Client: The target is a histidine kinase N-terminal domain-containing protein from Eubacteriales.

Target sequence: MTNTIKKISTAQTYLNNNEIEKIIEVSKSLDLMASFYEADVFIDVLSKFDDEAIVVAHGRPKEKSMYCENVIGKKALIENEPGVIKCLKTGERVRDIKALTQEYKLVKQNIQPITLDDKVLAVLIVEKDISSEVKNAFNASEDEENKN

Starting nanobody, numbered sequentially: QVQLQESGGGLVQAGGSLRLSCAASGGTSGIISMGWFRQAPGKEREFVAASIIVIDVTYYADSVRGRFTISRDNAKNTVYLEMNSLKPEDTAVYYCAARRTIDSFKMDPEDFDFWGQGTQVTVSS

Co-folded model of the target and the binder:
């Protein structure tokens, strides 16, 4: 995880060494956070191409990660995951935003900035699978309409 | 059965714009996504953009990002594709597609249940 964070951040971002070390420090707790939240947790950085984020770290819940494949190095585009880019550019927390990820996961995201001296370096993302909740809500809505 | 009707195709100069419409009718309850695919001659049908209706979000292929915008009129079961900065490579038959199956949100043609007849978009250089 540490070497991959350094490699991606050095090659594809404007982050300096102190900023990268801050991201590495936060990344050491990702698996614990994923277990606590029972959800996949990511760290994304803003690429040199301002409308893209890059996944640099992934904390997996022990039993039920949504992700079978390695997603580190994959990009999140502003058009498809606008909450991620909004938090990266503004530092504003984003809560309960729905998205379809580039891995085709239907998720609810809570997104928080990782900062050093008030500069946003990266974002921490907690992603929960909402497929069952969406199916249940959709079925309940159809039952209510049919009843009337 | 769901019926999809595309309109708005045509001939346009490179750099120009077009707006496609797709109206859904005939048992539209339960549609979870509507979107657009395209097929150039001799090529496979490829994903362009979709509205994931059940969660009110949109999703785009890399090749059209920043140039195309999908939108939906909730009251009319209609999706639109605003195509800007058109390139000759965008020349294709554009198909509206819809899905009722919630098993997968992949954007492969096999995952969509209903298809329109297609509308031709031709971008001249």
């Amino acid at each position: 995880m540490t070497n991959t964070i350094k490699k991606i951040s050095t090659a594809q971002t404007y982050l300096n060494n102190n900023e990268i070390e801050k991201i590495i420090e936060v990344s050491k707790s990702l698996d614990l956070m994923a277990s606590f939240y029972e959800a996949d947790v990511f760290i994304d950085v803003l690429s040199k191409f301002d409308d893209e984020a890059i996944v640099v770290a992934h904390g997996r819940p022990k039993e039920k990660s949504m992700y079978c494949e390695n997603v580190i190095g994959k990009k999140a585009l502003i058009e498809n995951e606008p909450g991620v880019i909004k938090c990266l550019k503004t530092g504003e927390r984003v809560r309960d935003i729905k998205a379809l990820t580039q891995e085709y996961k239907l998720v609810k995201q809570n997104i928080q900035p990782i900062t050093l001296d008030d500069k946003v370096l990266a974002v921490l993302i907690v992603e929960k699978d909402i497929s069952s909740e969406v199916k249940n809500a959709f079925n309940a809505s159809e039952d209510e309409e049919n009843k009337n | 059965q769901v019926q999809l009707q595309e309109s708005g195709g045509g001939l346009v100069q490179a750099g120009g714009s077009l707006r496609l419409s797709c109206a859904a009718s005939g048992g539209t309850s339960g549609i979870i996504s509507m979107g657009w695919f395209r097929q150039a001659p001799g090529k496979e049908r490829e994903f362009v953009a979709a509205s994931i209706i059940v969660i009110d979000v949109t999703y785009y292929a890399d090749s059209v990002r920043g140039r195309f915008t999908i939108s939906r009129d909730n009251a009319k079961n209609t999706v639109y594709l605003e195509m800007n900065s058109l390139k000759p490579e965008d020349t294709a038959v554009y198909y509206c597609a819809a899905r009722r199956t919630i098993d997968s949100f992949k954007m492969d043609p096999e995952d969509f249940d209903f298809w329109g007849q297609g509308t031709q978009v031709t971008v001249s250089s």

Consultant: All structures here are computed, so every effect on binding is a prediction, not a measurement.

Client: Will the target be bound less tightly after Y59R?

Consultant: Yes, less tightly, the predictions say. In CDR2, Y59 rests against target N80, L100, Q102 and Y104. Arginine adds a hydrogen bond to the L100 backbone but loses Y104, and binder R65 loses its salt bridge to target E79. The ring probably suits this surface better.

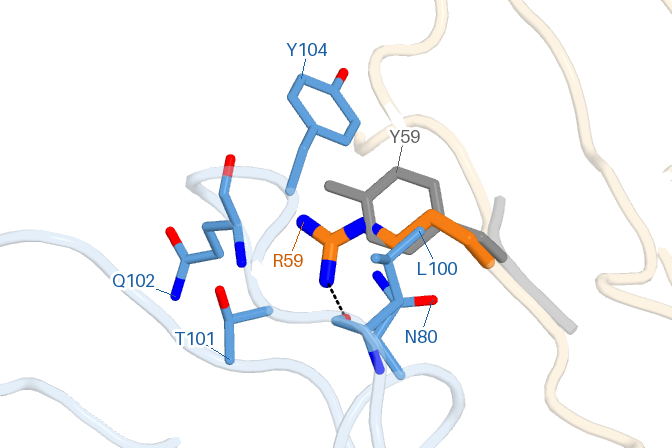
Y59R near target N80, L100, Q102 and Y104, with the old side chain gray, the new one orange and target residues blue. The close-ups each come from a single predicted structure, whose polar contacts are dashed; only those that persist from model to model count as bonds in the text.

Client: Does K106W leave affinity intact?

Consultant: No, predicted affinity drops sharply. Binder K106, in CDR3, lies against target Y104. With tryptophan, no reliable complex emerges, perhaps because a bulky ring cannot adapt as flexible lysine does.

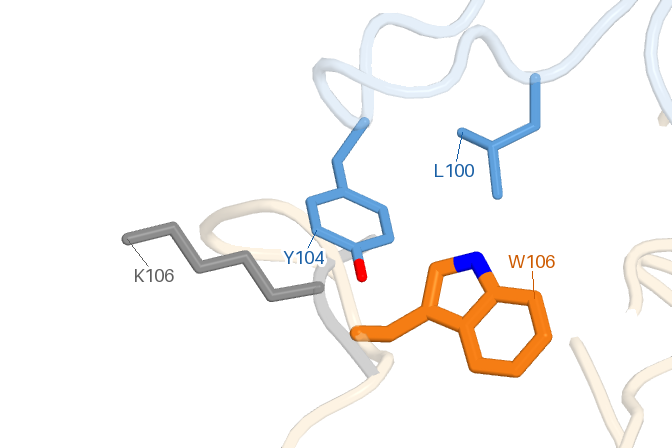
K106W overlaid on the parent's pose, near target L100 and Y104.

Client: Assess whether V54M damages binding.

Consultant: It doesn't; predicted binding is about the same. This CDR2 residue trades target V134 for F138, one helical turn along, apparently exchanging one hydrophobic contact for another. The parent sequence keeps valine.

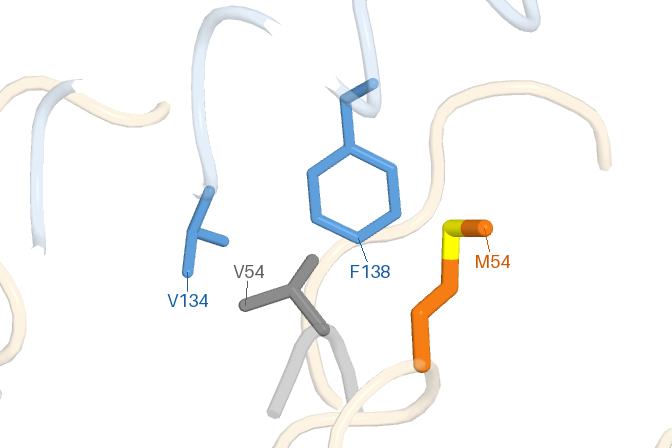
V54M beside target V134 and F138.

Client: Will the target be bound less tightly after I55R/F105Y?

Consultant: Yes, far less tightly in the prediction, with no dependable pose. In the parent, CDR2's I55 touches target K98, L106 and V134, while CDR3's F105 covers L100 and L106. Adding a charge or a hydroxyl to this largely nonpolar patch could be costly, but the two effects cannot be separated.

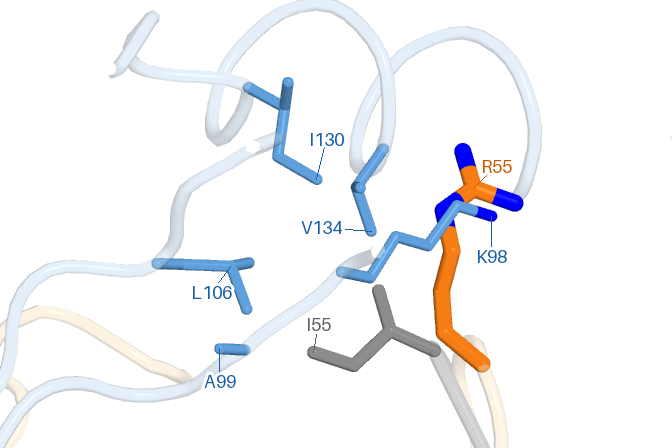
I55R overlaid on the parent's pose, near target K98, L106 and V134.

Client: Does V57R/F105M leave affinity intact?

Consultant: No, predicted affinity drops. In CDR2, V57 leans on target K98; arginine instead touches P82 and hydrogen-bonds to the K98 backbone. M105 keeps target L100 but swaps L106 for Y104. The binder's framework also loses polar links to D51, E52 and N80, so the cost may be spread widely.

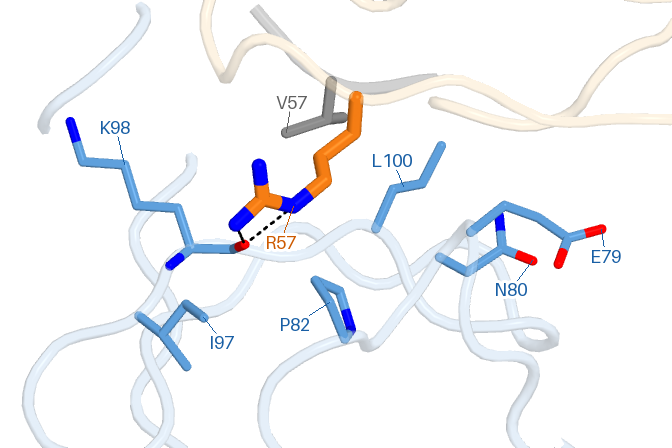
V57R among target N80, P82, K98 and L100.

Client: Assess whether G30S/M107L damages binding.

Consultant: It doesn't; predicted binding improves, and this variant becomes the parent sequence. Position 30, in CDR1, only grazes target F138 and E142 either way. In CDR3, leucine keeps methionine's contact with target Y104 and adds L100, although binder Y59 loses Y104. Fuller coverage of L100 may help, but neither replacement is tested alone.

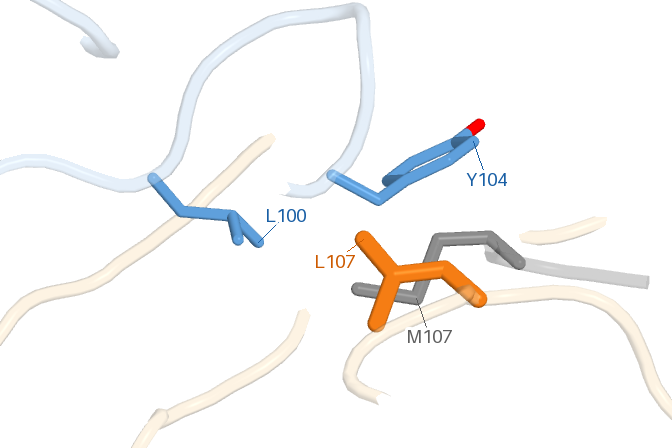
M107L beside target L100 and Y104.

Client: Will the target be bound less tightly after T58N/Y59S?

Consultant: Yes, much less tightly, according to the modelling. CDR2 position 58 stays at the fringe of target E79 and N80. Serine at 59 scarcely reaches N80 and L100 and loses Q102, so the missing ring is the likelier cause.

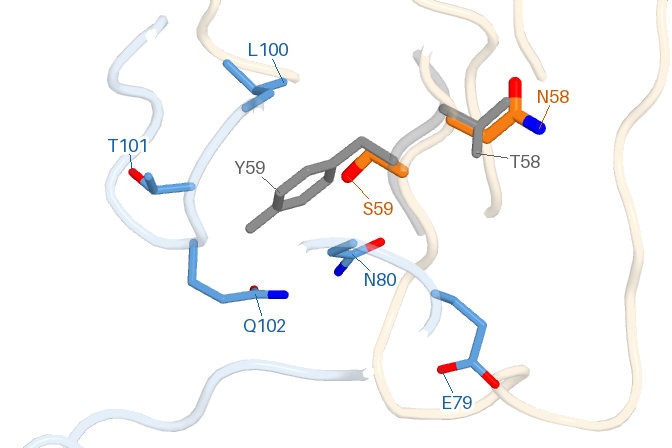
T58N/Y59S near target E79, N80, L100 and Q102.

Client: Does T58P/I102V leave affinity intact?

Consultant: Yes, predicted affinity is essentially intact. Proline, like threonine, hardly meets the target, and valine in CDR3 keeps isoleucine's contacts with target K135 and F138. Both positions seem to have some latitude, but the parent sequence is unchanged.

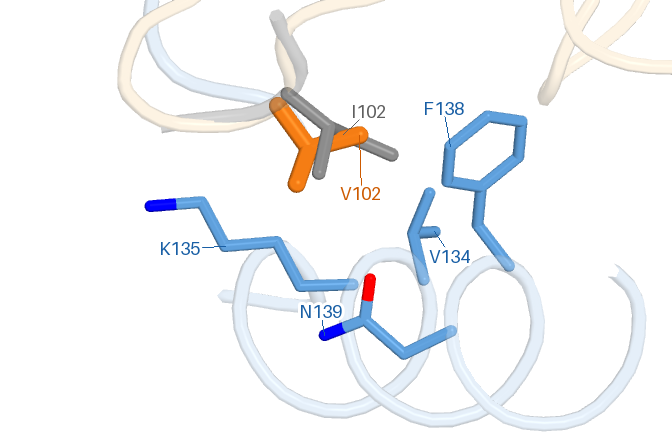
I102V beside target K135 and F138.

Client: Assess whether I55G/T58A damages binding.

Consultant: It does; predicted binding suffers badly. Glycine gives up isoleucine's packing against target K98, L106 and V134, while position 58 remains peripheral. Binder V57 picks up target A99 and L106, but that apparently cannot make up for the missing side chain.

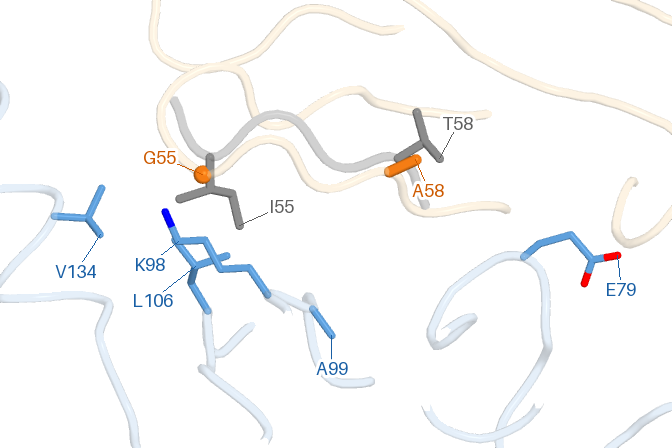
I55G/T58A near target E79, K98, L106 and V134.

Client: Will the target be bound less tightly after I32F?

Consultant: No, it is predicted to be bound more tightly, so F32 joins the parent sequence. In CDR1, isoleucine touches target F138, whereas phenylalanine spans both F138 and V134, the latter a contact binder V54 gives up. The larger ring plausibly covers this hydrophobic helix face better.

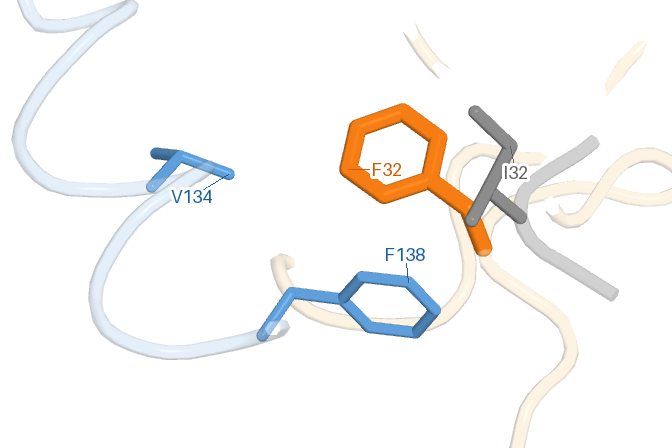
I32F against target V134 and F138.

Client: Does F105E leave affinity intact?

Consultant: No, predicted affinity falls steeply, and no trustworthy pose is found. In this parent, F105 sits against target L106, S131 and K135. Glutamate probably pays too much for shedding water beside a leucine, even with a lysine nearby.

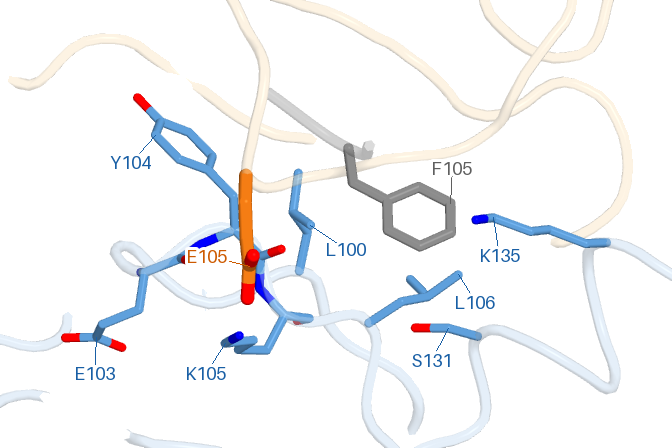
F105E overlaid on the parent's pose, near target L106, S131 and K135.

Client: Assess whether Y59W/L107V damages binding.

Consultant: It does; predicted binding suffers greatly. Tryptophan keeps tyrosine's contacts with target N80, L100, T101 and Q102 and adds Y104. The shorter valine holds Y104 but loses L100. That gap or an awkward fit of the larger ring could be responsible; touching more residues is no guarantee.

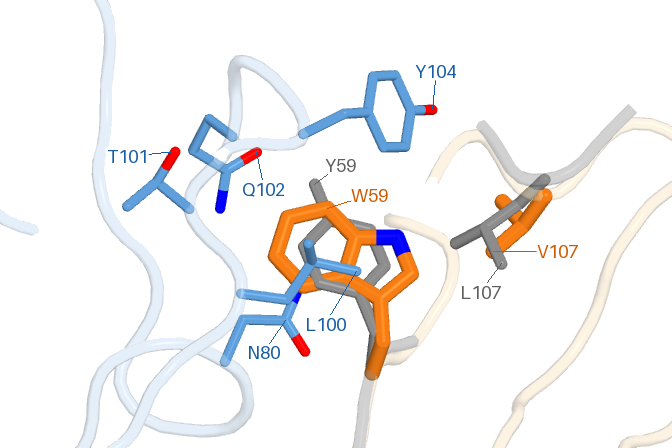
Y59W/L107V among target N80, L100, T101, Q102 and Y104.

Client: Will the target be bound less tightly after I52E/I55W?

Consultant: Yes, far less tightly by prediction, with the pose left uncertain. In the parent, these CDR2 isoleucines meet hydrophobic target residues: I52 touches L100, and I55 touches L106 and V134. A buried charge, an oversized ring or both may disrupt the fit.

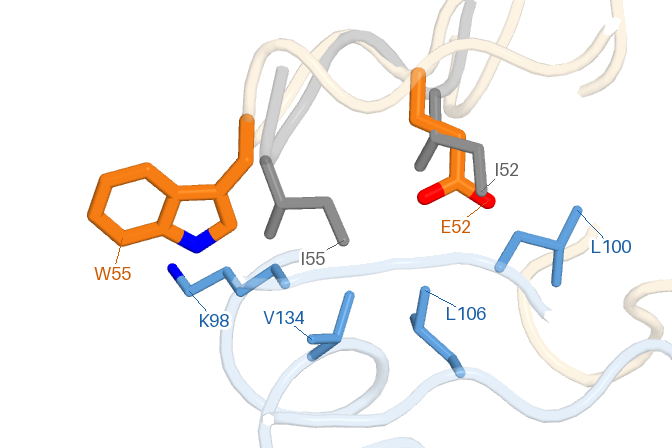
I52E/I55W overlaid on the parent's pose, near target L100, L106 and V134.

Client: Does F32Y leave affinity intact?

Consultant: No, predicted affinity drops. Tyrosine keeps target F138 but, like the original isoleucine, misses V134. Its hydroxyl may keep the ring from settling across both.

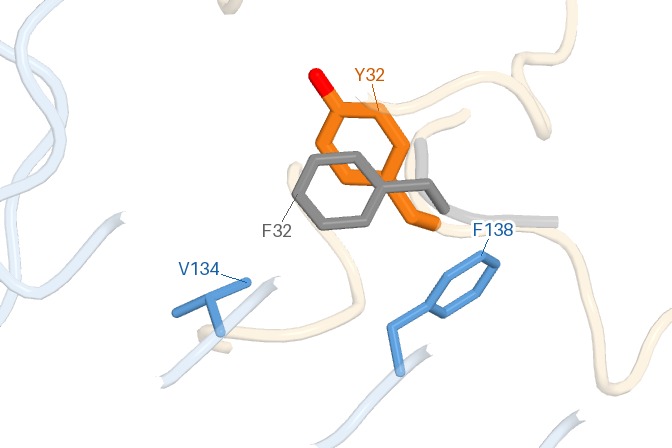
F32Y beside target V134 and F138.

Client: Assess whether S29R/Y59I damages binding.

Consultant: It does; predicted binding suffers. In CDR1, arginine exchanges serine's hydrogen bond to target E145 for a salt bridge with E142. Isoleucine at 59 retains only L100, losing N80, T101 and Q102, which may outweigh any benefit from the charge.

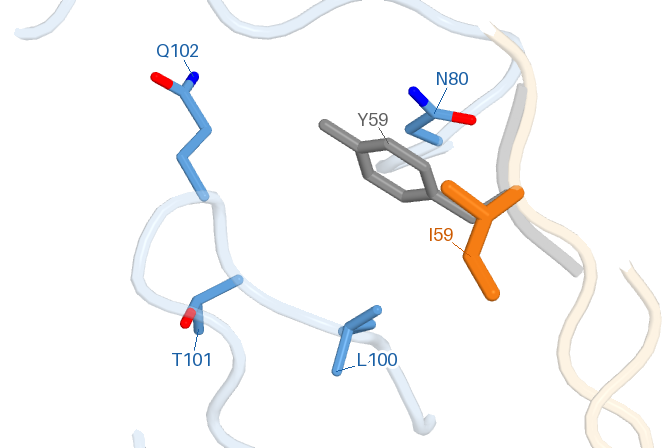
Y59I near target N80, L100, T101 and Q102.

Client: Will the target be bound less tightly after S29K?

Consultant: No, more tightly in the prediction, and K29 is kept. Lysine loses the hydrogen bond to target E145 and only brushes E142, E145 and N146. Elsewhere, binder R65 gains a salt bridge to target D51, while binder D62 comes close to the similarly charged E52. Attraction to the acidic helix may help, but the contacts don't clearly explain the gain.

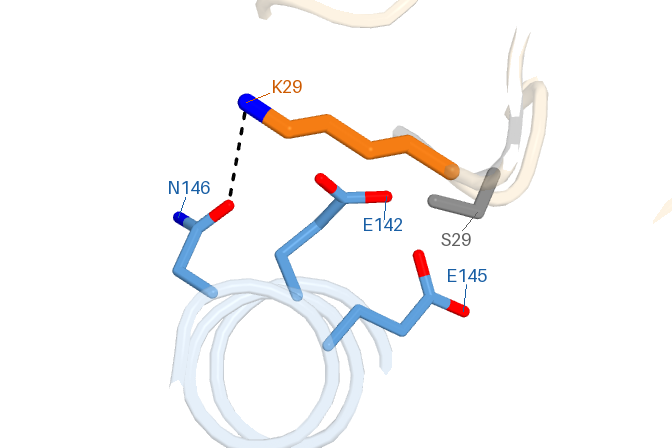
S29K near target E142, E145 and N146.

Client: Which design comes out best overall?

Consultant: The one carrying S29K/G30S/I32F/M107L. It is predicted to bind far better than the starting nanobody, with a confidently modelled interface.

Final sequence: QVQLQESGGGLVQAGGSLRLSCAASGGTKSIFSMGWFRQAPGKEREFVAASIIVIDVTYYADSVRGRFTISRDNAKNTVYLEMNSLKPEDTAVYYCAARRTIDSFKLDPEDFDFWGQGTQVTVSS

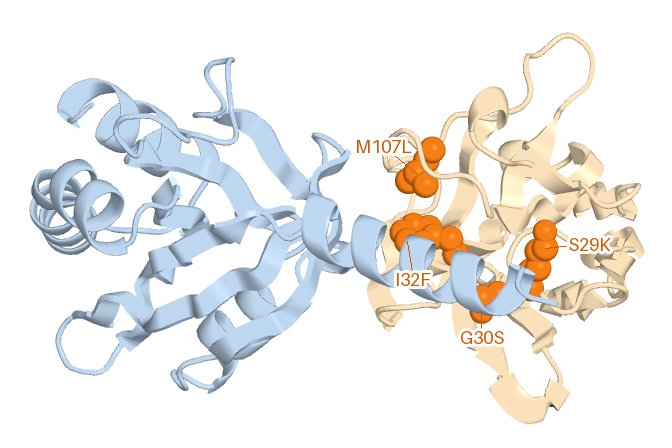
The final complex, with the target pale blue, the binder pale orange and side chains that differ from the start as orange spheres.

Client: What does this target want from a binder?

Consultant: The predictions favor hydrophobic coverage of two neighboring target surfaces: the strand residues L100, Y104 and L106, and the helix face bearing V134 and F138. On the binder, that means isoleucines at 52 and 55, a leucine at 107 long enough to reach L100, and phenylalanines at 32 and 105. Tyrosine at 59 fares better than every variant replacing it, and lysine at 106 far better than tryptophan.

Around that core, they favor lysine at 29 near the target's glutamates, and the final model has framework R65 paired with target D51 and E52. Binder positions 54 and 102 appear to accept similar hydrophobic residues, and 58 makes little contact.

The predictions argue against charge at 105, a hydroxyl on the ring at 32 and, with less certainty because the replacements come in pairs, charge at 52, 55 or 57 and large size changes at 55 or 59. A new hydrogen bond or salt bridge does not appear to repay lost packing.